User: The target is Type I restriction enzyme R protein N-terminal domain-containing protein, from bacteria.

Target sequence: MRATIFDPVRRKRVALTPEEDVRQQLIKMLSQERGYPLALMTCEFSIILNGRSFRGDLVIHSREGMPVMIAECKAPYIKLTRETFDQILTYNASLGVKHILLTNGRDTYFASLNVESGKFEYKSEIPDYNELSQK

Starting minibinder: MFEELRRQAEEYYPDNPRSLAAILDILDLAEQNPDLAAEGIVRARQFISEGQRGDADEDVIVEEARRAREHGLAYFLTGDEEAAQ

Backbone model:
Amino acid sequence: MRATIFDPVRRKRVALTPEEDVRQQLIKMLSQERGYPLALMTCEFSIILNGRSFRGDLVIHSREGMPVMIAECKAPYIKLTRETFDQILTYNASLGVKHILLTNGRDTYFASLNVESGKFEYKSEIPDYNELSQK
Amino acid sequence: MFEELRRQAEEYYPDNPRSLAAILDILDLAEQNPDLAAEGIVRARQFISEGQRGDADEDVIVEEARRAREHGLAYFLTGDEEAAQ
Repeated sequence: MRATIFDPVRRKRVALTPEEDVRQQLIKMLSQERGYPLALMTCEFSIILNGRSFRGDLVIHSREGMPVMIAECKAPYIKLTRETFDQILTYNASLGVKHILLTNGRDTYFASLNVESGKFEYKSEIPDYNELSQK
Repeated sequence: MFEELRRQAEEYYPDNPRSLAAILDILDLAEQNPDLAAEGIVRARQFISEGQRGDADEDVIVEEARRAREHGLAYFLTGDEEAAQ
């Protein structure tokens, strides 16, 4: 029998893989330490917007119900590089999501879209939820 | 937004009337409750995405709609494993 973990976002038990463990630890940190509402998250999210596929391992929504952050979670043994993160930023630049996070549980990259320049800016900290909607 | 979400639910649940009805009920509740609309919208988006991927769990969808009809959208604010089972 493979181990399972309760996922409070999907509200069901899911297989506990190394990647899922990273995702669940991120969900816990965001909700318990940074004030991100669980009810405004989705996991393994996929939709078609304007003819393009939009995907996110964990997606955070605003109080208005719109996607505002995509987080990509990798197993801890997957090495993260700036090049990989830059590719994720490039892919997501046209989709309108303002915040991008990549983590493997050991290292984390985070960037926010500067609306005036149209470019992502690397940040050293993940903001509290209330800071995501400041502008 | 609600009409687009209803259209997407219909697109990805064409042969699952119980799941579709459940998702539409959640959207109706969200449209009628502006204070908790976002929570209903986001829950419906999760289910729509699962339908698109072919990964939907009808029992979960139907039960969550039943709980939301009975207790209102505040049900979605709980992260309780017992409430979700």

All structures and binding effects here are model predictions, with no assay behind them.

What does p.Glu39Tyr, in the binder's third helix, do?

Model: Computed binding stays about level, so the parent sequence is unchanged. Glu39 rests against target Ala39 and Leu40, and tyrosine covers the same residues. Binder Glu50 gains a salt bridge and Asp55 a backbone hydrogen bond to target Lys12, with no evident benefit.

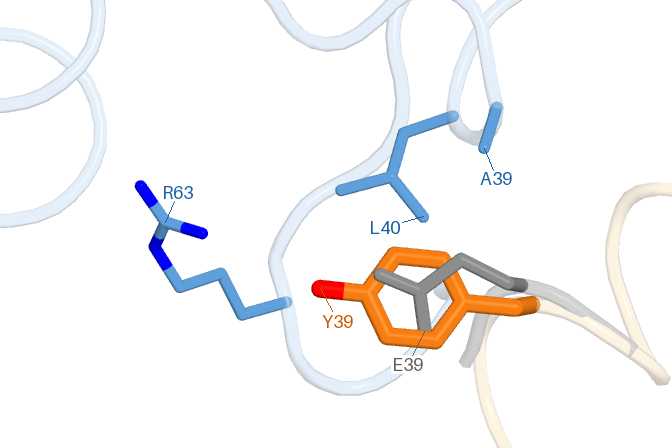
The p.Glu39Tyr edit, with the old side chain gray, the new one orange, and target Ala39, Leu40 and Arg63 blue. Only one of the repeated predictions is pictured each time, with dashes for its possible hydrogen bonds; only those that persist from model to model count as bonds in the text.

User: What about p.Asp55Ala, in the loop after that helix?

Model: It makes no real difference to computed binding and is not kept. Asp55 sits near the like charge of target Glu44, while alanine makes no lasting contact. Binder Ser49 also loses its hydrogen bond to the Glu44 backbone, which may offset any relief from repulsion.

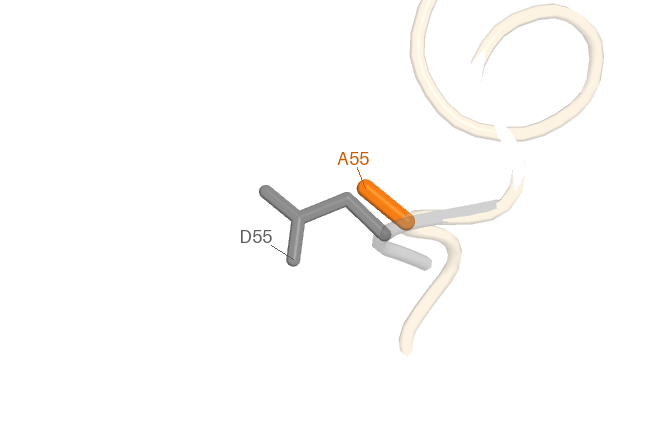
The p.Asp55Ala edit, with no target residue near enough to draw.

User: And p.Met1His, at the binder's N-terminus?

Model: Computed binding holds steady, and Met1 stays. Histidine gives up methionine's contact with target Met66, while binder Gln8 gains a hydrogen bond to the backbone of target Ile48. The terminal contact seems dispensable.

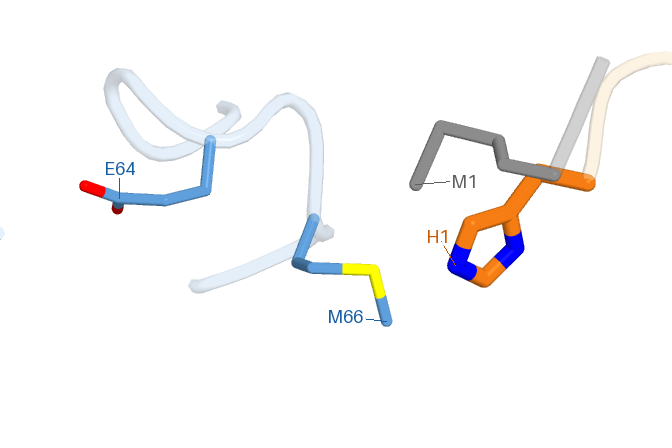
The p.Met1His edit beside target Glu64 and Met66.

User: How does p.Tyr12Leu + p.Phe76Trp fare, in the first and fifth helices?

Model: Computed binding goes down, and both edits are dropped. Position 12 has no stable target contact either way. Phe76 only grazes target Arg11 and Ala39, whereas Trp76 hydrogen-bonds to Arg11 through its backbone. Binder Arg45 gains contact with target Ile47 and Leu49, Ser49 loses its bond to target Glu44, and Asp55 leaves that residue's vicinity. These mixed shifts don't clearly explain the decline, and neither edit can be singled out.

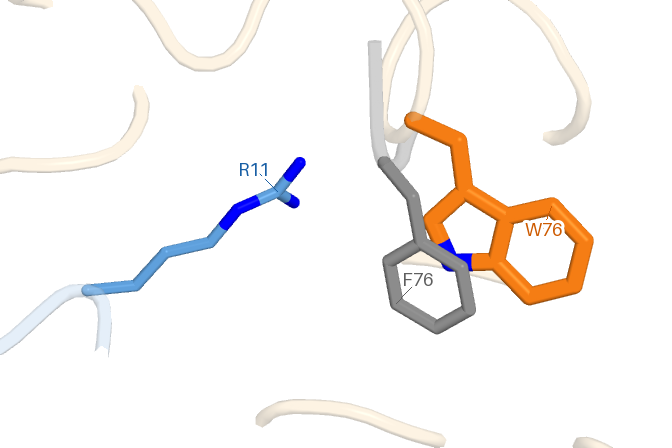
The p.Phe76Trp edit beside target Arg11.

User: What happens with p.Glu81Gln, in the binder's C-terminal loop?

Model: Computed binding is essentially unchanged, so the parent sequence stands. Neither glutamate nor glutamine holds a target contact here, which suggests the charge matters little in this pose.

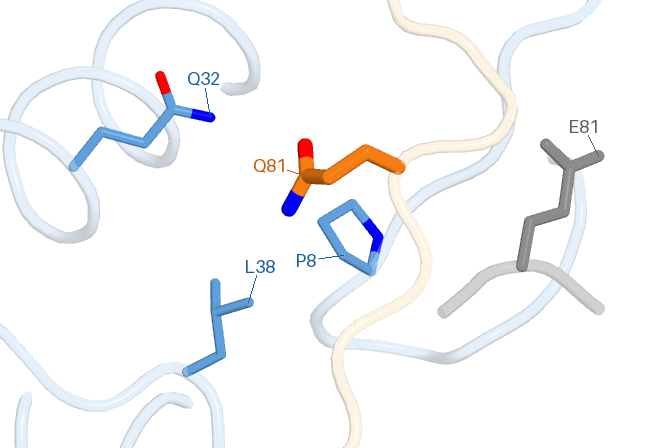
The p.Glu81Gln edit, with the old binder overlaid on the new pose, near target Pro8, Gln32 and Leu38.

User: And p.Val42Ile + p.Ser49His, both in the third helix?

Model: Computed binding goes down sharply, and the pair is discarded. Ile42 keeps valine's contacts with target Leu40 and His61 and adds Gly65. His49 keeps serine's hydrogen bonds to the target backbone at Glu44 and Ser46 and its contact with Phe45, and also presses against Ser46. Among other shifts, binder Arg53 stops lying against target Glu44. The larger side chains may crowd a close fit, though their effects cannot be separated.

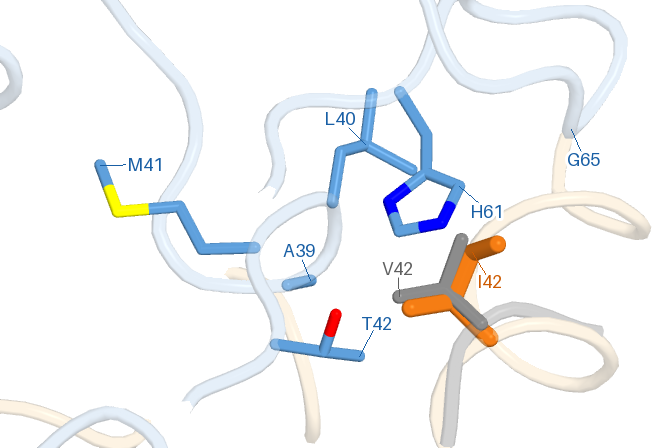
The p.Val42Ile edit among target residues including Leu40, His61 and Gly65.

User: What does p.Glu64Val do in the fourth helix?

Model: Computed binding goes up, and this design becomes the parent sequence. Valine gives up glutamate's salt bridge to target Arg11 but still lies against it. Exposed salt bridges often contribute little, and a nonpolar side chain may suit arginine's hydrocarbon stem. Hydrogen bonds to the target backbone also shift, which may matter: binder Arg43 gains Ala39 and Met41, Gln8 gains Ile48, and Ser49 loses Glu44.

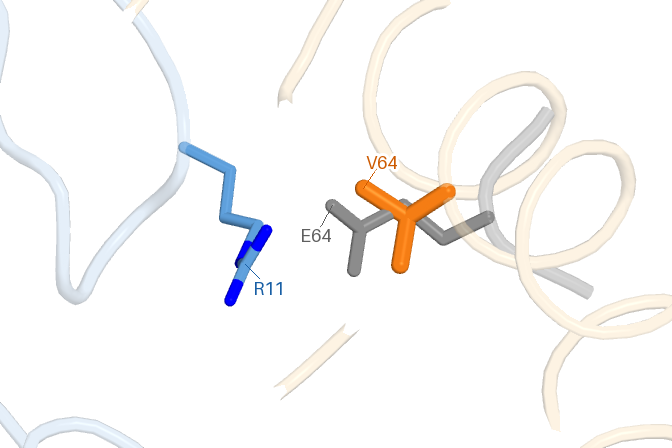
The p.Glu64Val edit beside target Arg11.

User: What about p.Ser19Ala, in the second helix?

Model: Computed binding hardly moves, so Ser19 remains. Neither side chain engages the target, and a new hydrogen bond from binder Arg43 to the backbone of target Leu38 brings no clear gain.

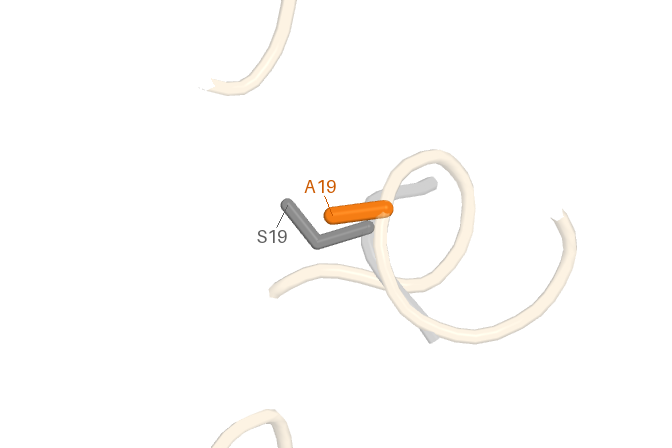
The p.Ser19Ala edit, with no target residue close enough to show.

User: And p.Ile41Arg, in the third helix?

Model: This edit sends computed binding up and joins Val64 in the parent sequence. Isoleucine has no lasting target contact, but arginine hydrogen-bonds to the backbone of target Glu64, and binder Ala38 settles against the same residue. A long hydrogen-bond donor probably reaches a target loop that isoleucine cannot engage.

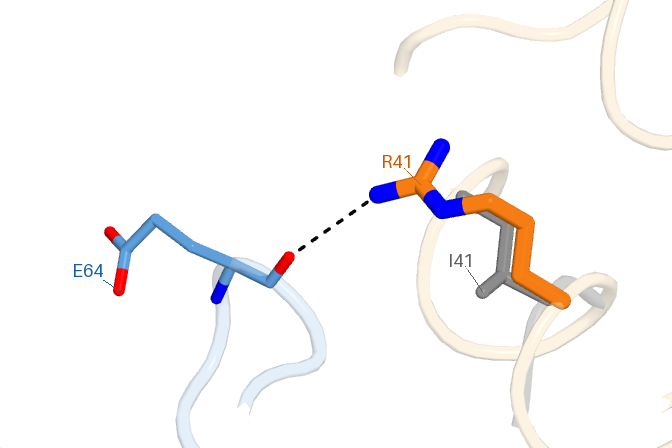
The p.Ile41Arg edit beside target Glu64.

User: How does p.Asp57Met fare, in the loop before the fourth helix?

Model: Computed binding is flat, and the edit is left out. Aspartate only brushes target Lys12, while methionine lies against it and binder Glu50 forms a salt bridge with it. Binder Ala84 loses touch with target Phe6, so the changes may cancel.

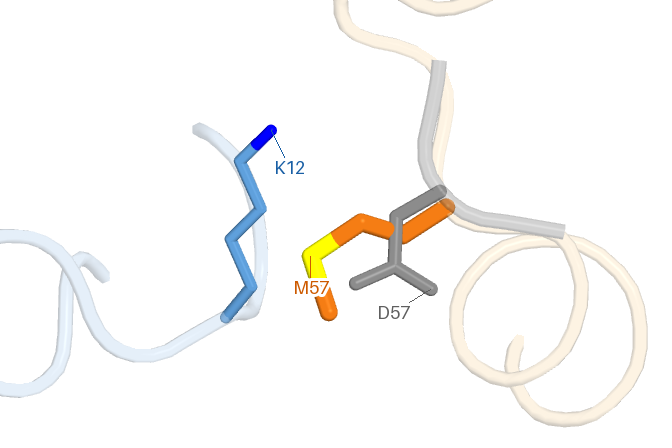
The p.Asp57Met edit beside target Lys12.

User: What comes of p.Glu39Arg + p.Arg43Lys, in the third helix?

Model: Computed binding goes far down, and neither edit is kept. In the parent sequence, Glu39 touches target Ala39 and Leu40, and Arg43 hydrogen-bonds to the target backbone at Val9, Ala39 and Met41. The new design cannot be placed reliably on the target, so its contacts are unknown. Lysine may fail to replace arginine's branched set of donors, but the charge reversal at 39 could also be responsible.

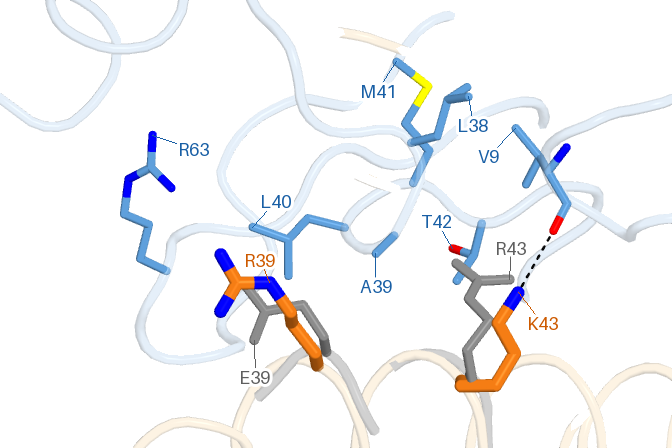
The p.Glu39Arg + p.Arg43Lys edits near target residues including Val9, Ala39, Leu40 and Met41.

User: And p.Arg45Val + p.Phe76Thr, in the third and fifth helices?

Model: Computed binding drops steeply, so the parent sequence stands. Val45 keeps arginine's contacts with target Phe45 and Ile47 but loses Leu49 and the hydrogen bond to the Gly65 backbone. Thr76 retains the backbone bond that Phe76 now makes to target Arg11. Binder Val64 and Tyr75, however, stop resting against Arg11, and Arg43 loses its bond to target Ala39. Looser packing around Arg11 is a plausible cause, though neither edit is isolated.

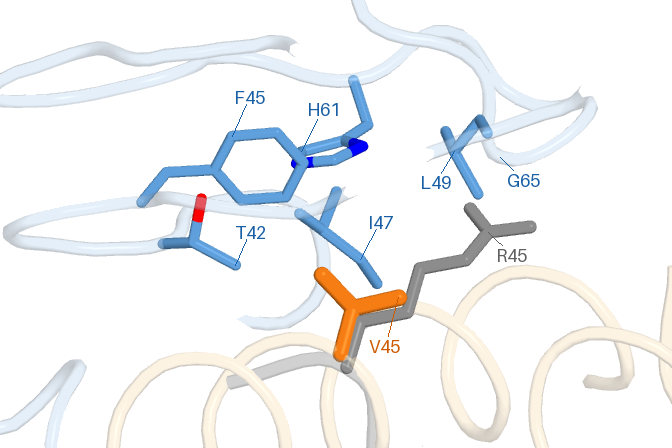
The p.Arg45Val edit near target residues including Phe45, Ile47, Leu49 and Gly65.

User: What does p.Gln46Leu do in the third helix?

Model: It takes computed binding down a long way, and Gln46 stays. Glutamine sits against target Thr42 and hydrogen-bonds to the backbone of Cys43 in a strand. Leucine touches target Val9, Arg10 and Thr42 but cannot make that bond, probably leaving a backbone polar group unpartnered. A new hydrogen bond from binder Thr78 to target Arg11 does not compensate.

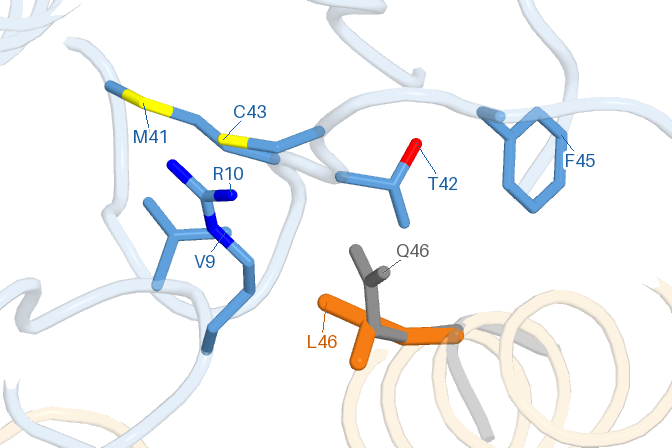
The p.Gln46Leu edit near target residues including Val9, Arg10, Thr42 and Cys43.

User: What about p.Arg45Glu + p.Ala74Glu, in the third and fifth helices?

Model: Computed binding goes up, and both edits enter the parent sequence. Glu45 still touches target Phe45 and Ile47 but loses Leu49 and the bond to Gly65, which binder Val42 now contacts. Position 74 has no stable target contact before or after. The contacts don't clearly explain the gain, and neither edit can take sole credit. Since Val45 loses the same contacts, those losses alone are unlikely to explain that earlier design's fall.

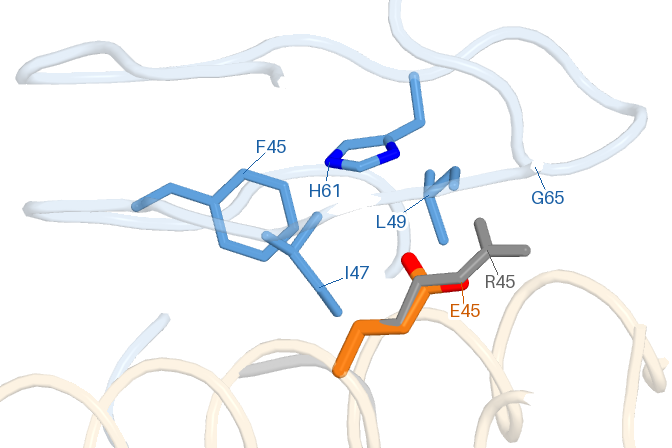
The p.Arg45Glu edit near target Phe45, Ile47, Leu49, His61 and Gly65.

User: And p.Gln46Asn + p.Gln52Tyr, both in the third helix?

Model: Computed binding goes down heavily, and the pair is dropped. Asn46 still touches target Thr42 but loses the Cys43 bond, probably because it is shorter. Gln52 skims target Ser46 and Ile47, whereas Tyr52 lies against Ser46 and Ile48. Binder Arg41 and Arg43 also lose bonds to the target backbone at Glu64 and Leu38, respectively. The missing Cys43 bond echoes the Leu46 design, though tyrosine may contribute.

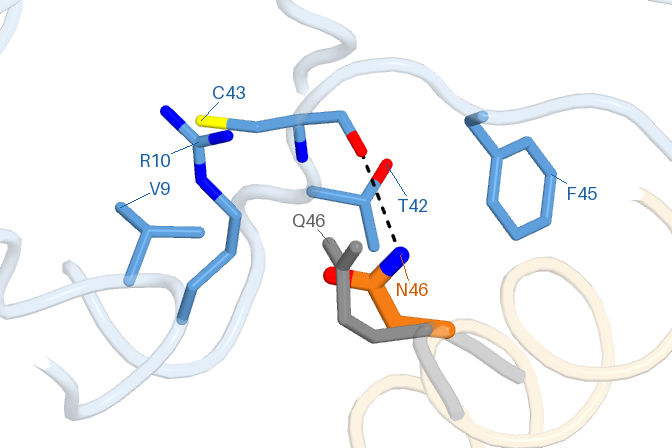
The p.Gln46Asn edit near target Val9, Arg10, Thr42, Cys43 and Phe45.

User: How does p.Glu81Val fare, in the C-terminal loop?

Model: Computed binding stays about the same, and Glu81 is retained. In the current parent sequence, it touches target Phe6 and Arg13 and forms a salt bridge with the latter. Valine keeps only the Phe6 contact, but binder Glu82 takes over the salt bridge, which may cover the loss.

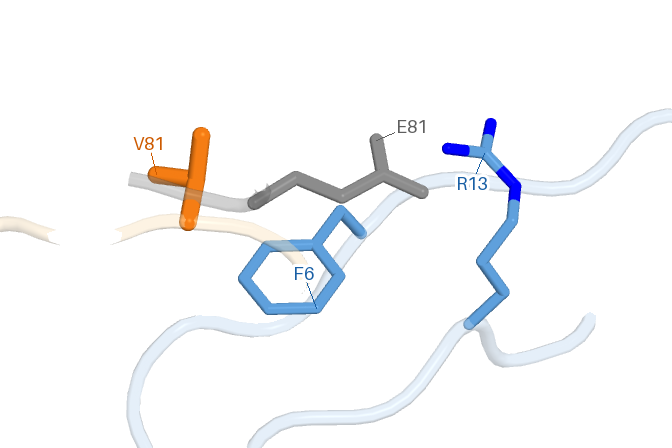
The p.Glu81Val edit beside target Phe6 and Arg13.

User: What happens with p.Gln46Arg?

Model: Computed binding goes down sharply, and the edit is rejected. No reliable pose emerges to compare with glutamine's hold on target Thr42 and Cys43. Arginine can donate hydrogen bonds, but its length and charge may not fit this site.

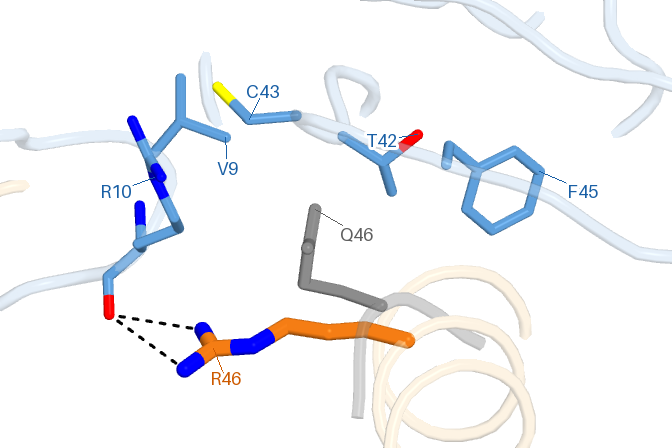
The p.Gln46Arg edit near target Val9, Arg10, Thr42, Cys43 and Phe45.

User: And p.Gln46Phe?

Model: Again computed binding falls far, leaving the parent sequence as it is. Phenylalanine touches target Arg10 and Thr42 but lacks glutamine's bond to Cys43. Binder Gln8 and Arg43 lose bonds to the target backbone at Ile48 and Leu38, respectively, and Glu45 parts from target Ile47. The bulky ring seems both to miss the polar partner and to disturb the wider fit.

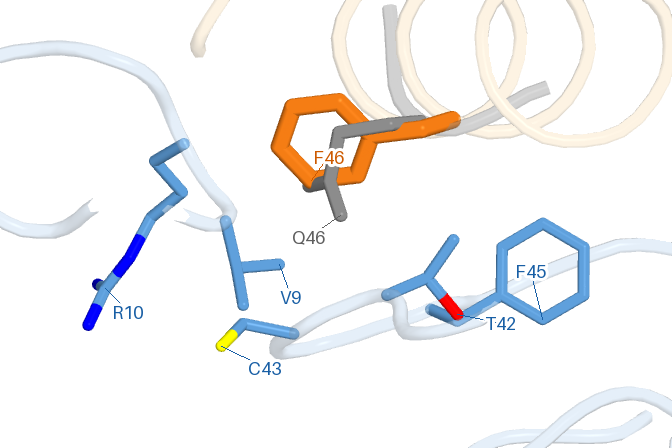
The p.Gln46Phe edit near target Val9, Arg10, Thr42, Cys43 and Phe45.

User: Which design is best overall?

Model: The one carrying p.Ile41Arg + p.Arg45Glu + p.Glu64Val + p.Ala74Glu. Its computed binding is far above the starting design's, and its interface is predicted with confidence.

Final sequence: MFEELRRQAEEYYPDNPRSLAAILDILDLAEQNPDLAAEGRVRAEQFISEGQRGDADEDVIVEVARRAREHGLEYFLTGDEEAAQ

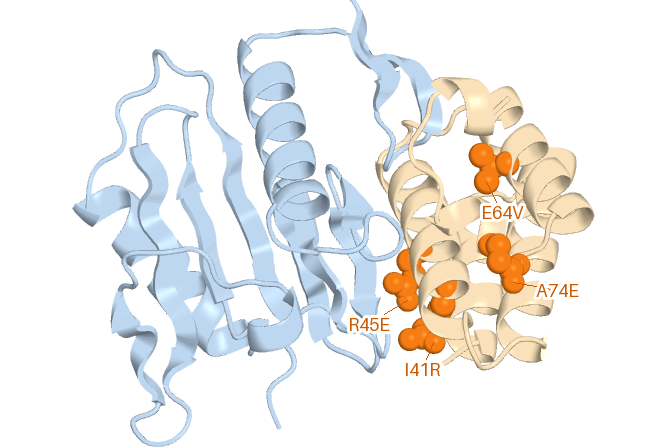
The whole final complex, with the target pale blue, the binder pale orange, and side chains that differ from the start as orange spheres.

User: What does this target want from a binder?

Model: The predictions favor a third helix rich in hydrogen bonds to the target backbone. Binder Gln46 is the clearest case: its amide reaches target Cys43, and every design replacing it has much lower computed binding. Arginine at 41 reaches target Glu64, and arginine at 43 ties together target Val9, Leu38, Ala39 and Met41.

Small side chains appear to suit binder position 42, against target Leu40 and His61, and position 49, against Phe45 and Ser46. Glutamates at binder positions 45 and 74 are favored as a pair. Around target Arg11, the predictions prefer valine to glutamate at binder position 64, with Tyr75 and Thr78 supplying hydrogen bonds.

They argue against replacing Gln46, enlarging 42 and 49 together, or pairing Arg39 with Lys43, Val45 with Thr76, or Leu12 with Trp76. Extra contacts with target Lys12 bring no clear predicted gain.